User: The target is a bacterial periplasmic heavy metal sensor: MKNLLLVMLLFTALFAQDRDKRAEMSKKEWQQNKDRKEVMLVAKQTQDLDLKPQQAEKFFPLQNEFHEKAEEAKEAHNKRLRELRSAAKDDRSKFDVDAAIDSKIRMQGTIVRLESKFLKDTKGILSEEQRMKLLFFEERMRNNLSKKIEDRRDKSPNNRREKRNFDSRRNK

The starting minibinder is: SLVKKAAEELRKNKGEFFDRALELVAEYKDDEDFEDVDEEEFIMSILFGPLFEMLKEASKAGFSRDELNEMFNEFFDLVF

Predicted structure:
Amino acid sequence: MKNLLLVMLLFTALFAQDRDKRAEMSKKEWQQNKDRKEVMLVAKQTQDLDLKPQQAEKFFPLQNEFHEKAEEAKEAHNKRLRELRSAAKDDRSKFDVDAAIDSKIRMQGTIVRLESKFLKDTKGILSEEQRMKLLFFEERMRNNLSKKIEDRRDKSPNNRREKRNFDSRRNK
Amino acid sequence: SLVKKAAEELRKNKGEFFDRALELVAEYKDDEDFEDVDEEEFIMSILFGPLFEMLKEASKAGFSRDELNEMFNEFFDLVF
Repeated sequence: MKNLLLVMLLFTALFAQDRDKRAEMSKKEWQQNKDRKEVMLVAKQTQDLDLKPQQAEKFFPLQNEFHEKAEEAKEAHNKRLRELRSAAKDDRSKFDVDAAIDSKIRMQGTIVRLESKFLKDTKGILSEEQRMKLLFFEERMRNNLSKKIEDRRDKSPNNRREKRNFDSRRNK
Repeated sequence: SLVKKAAEELRKNKGEFFDRALELVAEYKDDEDFEDVDEEEFIMSILFGPLFEMLKEASKAGFSRDELNEMFNEFFDLVF
């Protein structure tokens, strides 16, 4: 039975009702959704870049290597933050903010260098047109979601919060 | 087509997607299980989980691969 309107209304209703089921979301369910997101992004990139099978076989392992190394840099930063918080557990004024800033900048610089290498290493795998599309795809993924979230927070009285995700106050 | 009507309903409700995601972030921000999770990655998981379930149900209901792909692209372009 094709009942698209009911499926879309069910999607909307389920999304509006996720609040009532919040206690049921586990780390396992979160990881499962993250894996689903990755599969969907692969499908979207294949379609938008018009990747041929031979290109995809080389491109996605290269992208996965970049993502793995970027995650390692994020984990190293998170570990450093945990160490800094632990060292100041008895007196929050002893939190070394300069060390946290240095760690964040080191992480960001590492990720930028990894991204630059990844994008340049696609030469010989993708056409120049496909490489332009990849660059725009990466910029869209990075910028549009964050901007849309910030726009919703800035306009919603209940969700107007400090920018703790982007401020040094998020060191904890 | 039915897909276009579904896309308009999604576009009509796009603000609710982000409002709900922000509510869930606020509910889980101090949870130890999610302490190290990047906020944008957490929000992505919240948005794509229900999308995956919707596509799975549409597939069971006999929607074609092309219809499922169109639904996926409409949602993706709504988010990004």

All structures and outcomes here come from computational prediction, and none is measured in an assay.

For the first step, is predicted binding up, down or flat after R20Y+E39Y+F42I?

Model: Down, with no reliable placement of the binder. In the starting design, R20 lies against target F15, D18 and R19, E39 forms a salt bridge with target R153, and F42 rests on target M25 and W30. Disturbing any of these could be responsible. The starting design remains the template, the best so far.

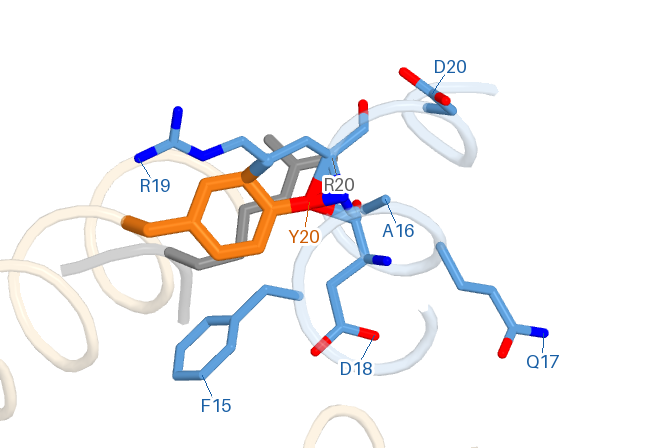
R20Y near target F15, D18 and R19, with the old side chain gray, the new one orange and target residues blue. These views use one predicted model apiece and draw its polar contacts as dashes; the text follows the consensus of the predictions, so the two can differ.

User: Should G15D+Y28N+F52Y be avoided?

Model: No, it boosts predicted binding and becomes the template. G15 offers target R152 only a backbone hydrogen bond, whereas D15 adds a negative charge and a salt bridge, a plausible source of the gain. N28 trades the tyrosine's contacts with target R22 and M25 for hydrogen bonds to the target backbone at A23 and M25. Y52 keeps the contacts with target R36 and M40. No change is isolated.

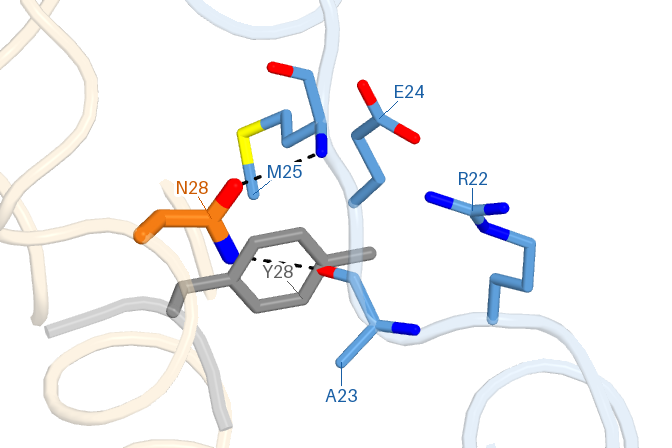
Y28N beside target R22, A23, E24 and M25.

User: If N28S+F34M+P50T were made, would binding suffer?

Model: No, it is predicted to hold steady, and the template stays. S28 loses the backbone hydrogen bonds, M34 lets go of target M25 and W30, and position 50 moves from target F15 to L14. The binder shifts and its L47 reaches target L145, which may compensate.

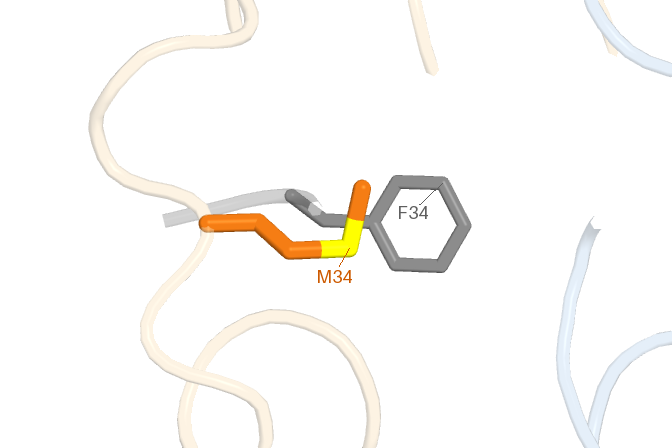
F34M, with the old binder laid onto the new pose.

User: Does E23Q+F80E make this a weaker binder?

Model: Yes, far weaker in the prediction, which finds no convincing bound arrangement. In the template, E23 pairs with target R19, and F80 nestles against target M141 and L145. A carboxylate probably suits that greasy patch poorly, though neutralizing E23 may also matter.

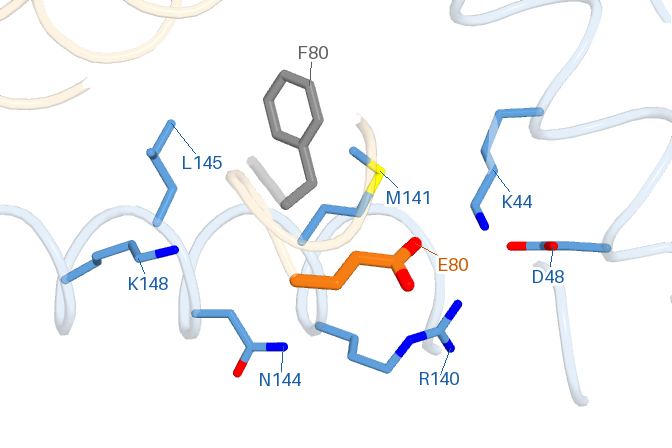
F80E among target M141, N144, L145 and K148.

User: Is binding preserved, improved or reduced following E40K+N69Q?

Model: Sharply reduced, as modelled, and the binder's position becomes uncertain. The template's E40 hydrogen-bonds to target S146, and its N69 to target Q47. Reversing a charge or lengthening an amide could spoil these bonds, but this step cannot separate the two.

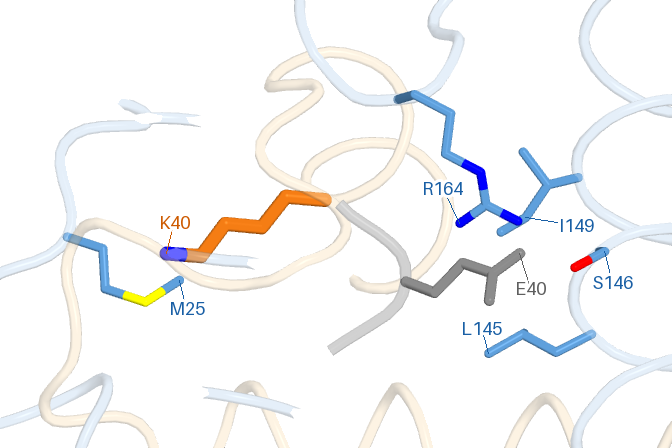
E40K near target L145, S146 and I149, with the variant laid onto the template's pose.

User: Up, down or flat: binding after E53P+F63P?

Model: Far down in the prediction, with no dependable pose. Proline removes the salt bridge from binder E53 to target R36 and the ring that binder F63 lays against target K2, N3, L4 and V7. Lacking a backbone NH, P53 may also distort the binder's second helix.

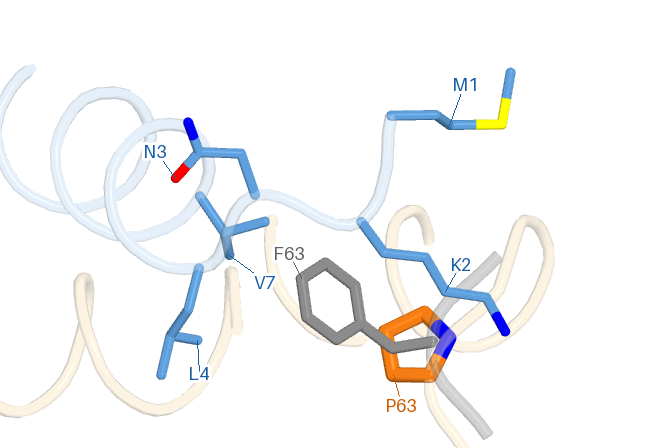
F63P near target K2, N3, L4 and V7, with the variant laid onto the template's pose.

User: Should L2D+F76H be avoided?

Model: Yes, computed binding drops steeply, and the new contacts cannot be read reliably. Binder L2 only grazes target L4, while binder F76 sits among target L41, K44, F137 and M141. A smaller, polar histidine in that largely hydrophobic site is the likelier cause.

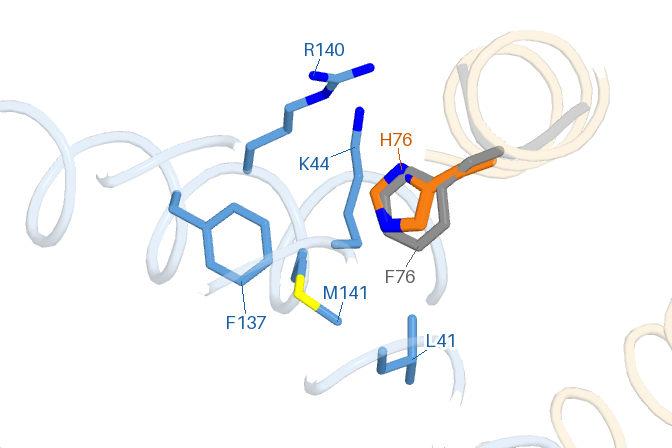
F76H among target L41, K44, F137 and M141.

User: If E35Y+N73H+F80Q were made, would binding suffer?

Model: Yes, it is expected to suffer badly, and no clear pose emerges. The template's E35 pairs with target R82, and its N73 hydrogen-bonds to target K44 and Q47. A polar replacement for binder F80 again accompanies a large loss, suggesting that its hydrophobic contact matters, although it is not changed alone.

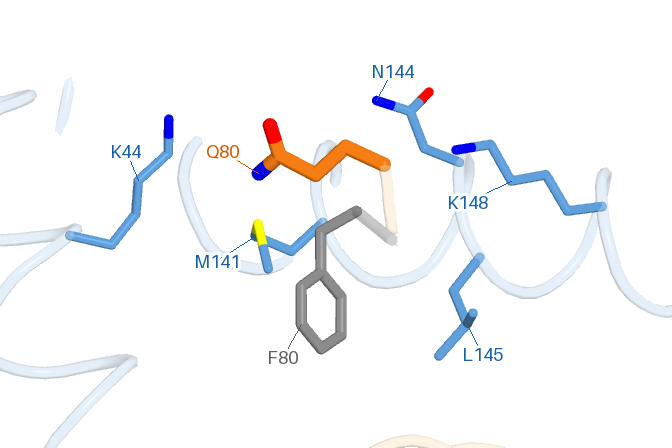
F80Q beside target M141, N144 and L145.

User: Would D30W+D38M+F42I make the binder weaker?

Model: Yes, much weaker by prediction, with its placement in doubt. Before the changes, binder D30 touches target K172 and binder D38 forms a salt bridge with target K74. F42I also features in the first step's loss, so isoleucine may cover target M25 and W30 less well than a flat ring, but losing the acids could contribute.

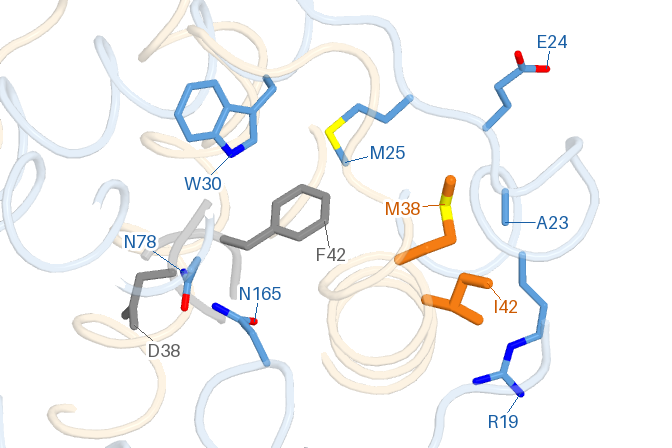
D38M+F42I with target M25, W30 and N78, the variant laid onto the template's pose.

User: Is binding preserved, improved or reduced following L22E+D66E+M71I?

Model: Preserved in the prediction, so the template stays. E22 exchanges leucine's packing against target R152, R153 and N159 for a salt bridge with R152. I71 loses methionine's contact with target L4, and position 66 has no lasting partner either way. The gains and losses may cancel.

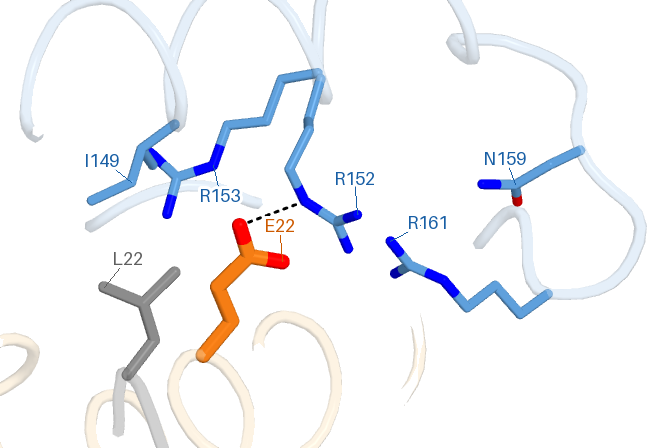
L22E near target I149, R152, R153 and N159.

User: Up, down or flat: binding after R20N+N73Q?

Model: Down, as computed. N20 hydrogen-bonds to target R19 and removes a like-charge pairing, but gives up arginine's contacts with target F15 and D18. Q73 retains the hydrogen bonds to target K44 and Q47. The shorter reach at position 20 may be the cost, as may a lost salt bridge between binder E35 and target R82.

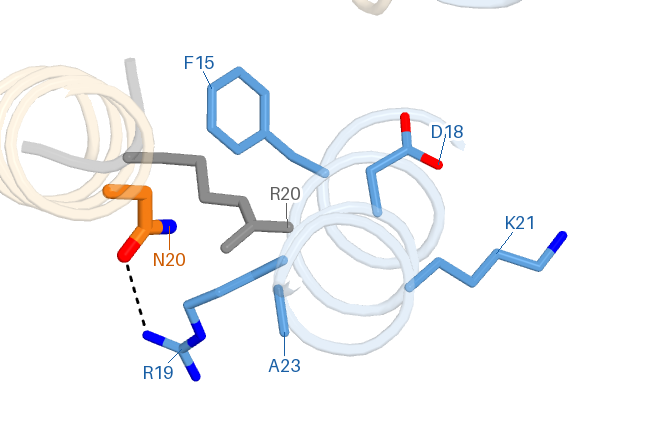
R20N beside target F15, D18 and R19.

User: Should A6V+S45T+V79H be avoided?

Model: No, predicted binding improves, and this becomes the template. T45 keeps serine's contacts with target W30 and N33 and, with an extra methyl group, also reaches target K34. H79 hydrogen-bonds to target K148, which valine does through its backbone, while V6 loses alanine's contact with target L4. Binder F18 and E39 also settle against target I149, so the benefit may be shared.

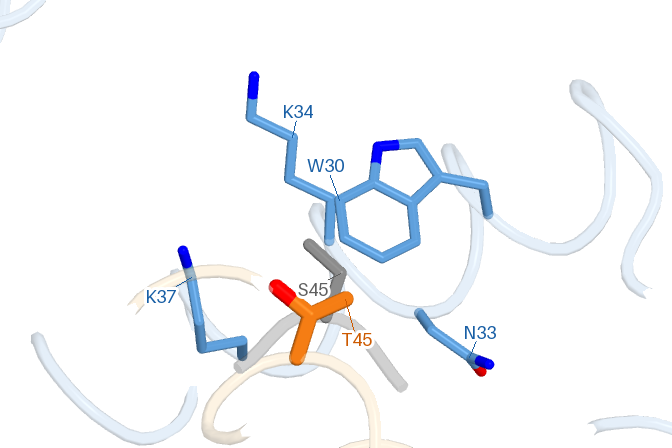
S45T among target W30, N33, K34 and K37.

User: If K5Q+F48L were made, would binding suffer?

Model: No, it is actually predicted to improve, and both changes join the template. Position 5 has no stable partner before or after. L48 touches target K37, M40 and L41 just as phenylalanine does, so direct contacts do not explain the gain. The smaller side chain may let its neighbors sit closer, since binder Y52 now meets target V39 and binder F72 meets target A43.

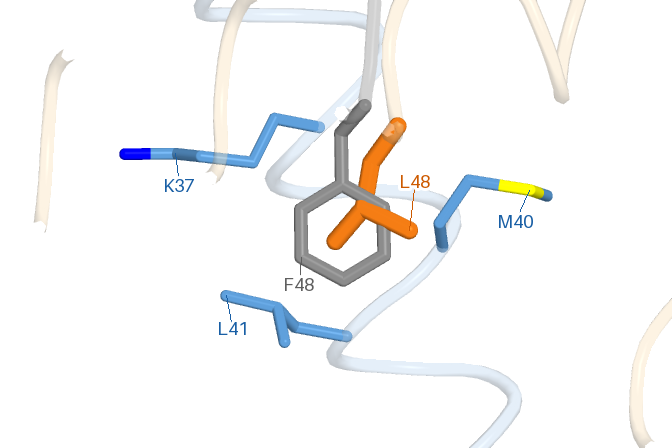
F48L against target K37, M40 and L41.

User: Does F17I+D36G make this a weaker binder?

Model: Not weaker, just about equivalent in the prediction, and the template stays. I17 holds on to target F11 and L14 but loses F15. G36 gives up the salt bridge to target R82 and only brushes target N78, suggesting that these loop contacts are dispensable.

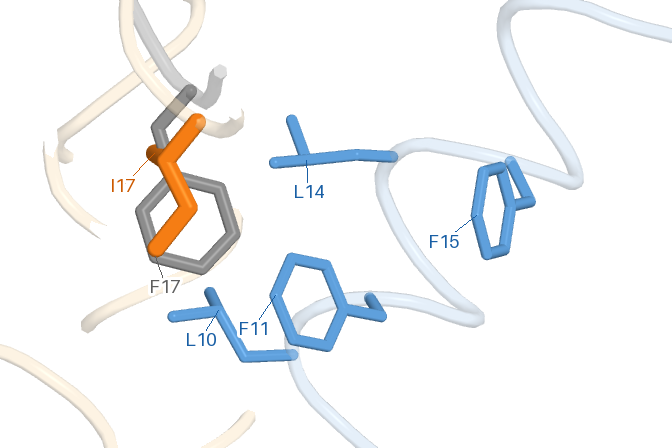
F17I beside target L10, F11, L14 and F15.

User: Is binding preserved, improved or reduced following E16A+E57A?

Model: Preserved, as modelled, so neither change is kept. Binder E16 only skims target F11 and F15, as binder E57 does target L6, and neither alanine makes a lasting contact. Acids at the edge of a hydrophobic surface probably have little to lose.

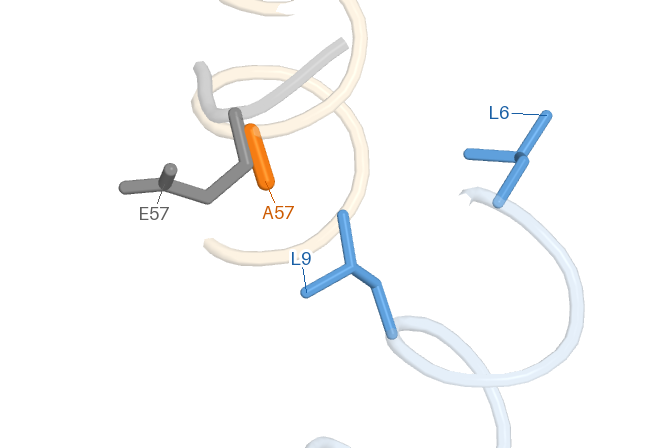
E57A near target L6 and L9.

User: Which design is best overall?

Model: The template carrying G15D+Y28N+F52Y, A6V+S45T+V79H and K5Q+F48L is predicted to bind far better than the start, with a confidently modelled interface. Its sequence is: SLVKQVAEELRKNKDEFFDRALELVAENKDDEDFEDVDEEEFIMTILLGPLYEMLKEASKAGFSRDELNEMFNEFFDLHF

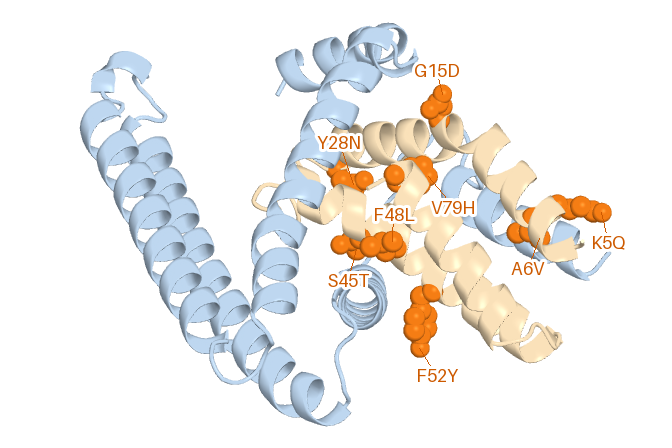
The whole final complex, with the target pale blue, the binder pale orange and side chains that differ from the start as orange spheres.

User: What does this target want from a binder?

Model: The predictions favor hydrophobic anchors bordered by acidic and polar groups, though each position's role is inferred from grouped changes. Phenylalanine suits binder position 76 against target L41 and M141, position 80 against target M141 and L145, and position 42 against target M25 and W30. Around target M40, the best design uses leucine at 48 and tyrosine at 52, with a small threonine at 45 beside target W30.

The target's basic residues appear to favor acids: binder D15 and D19 for target R152, binder E39 for target R153, and binder E53 for target R36. Hydrogen bonds link binder E40 to target S146, binder N69 and N73 to target Q47, and binder H79 to target K148.

Binder positions 16, 36, 57 and 66 look tolerant. The predictions disfavor combinations that put polar residues at 76 or 80, isoleucine at 42, lysine at 40 or proline at 53 and 63, and those that replace binder R20 or N73.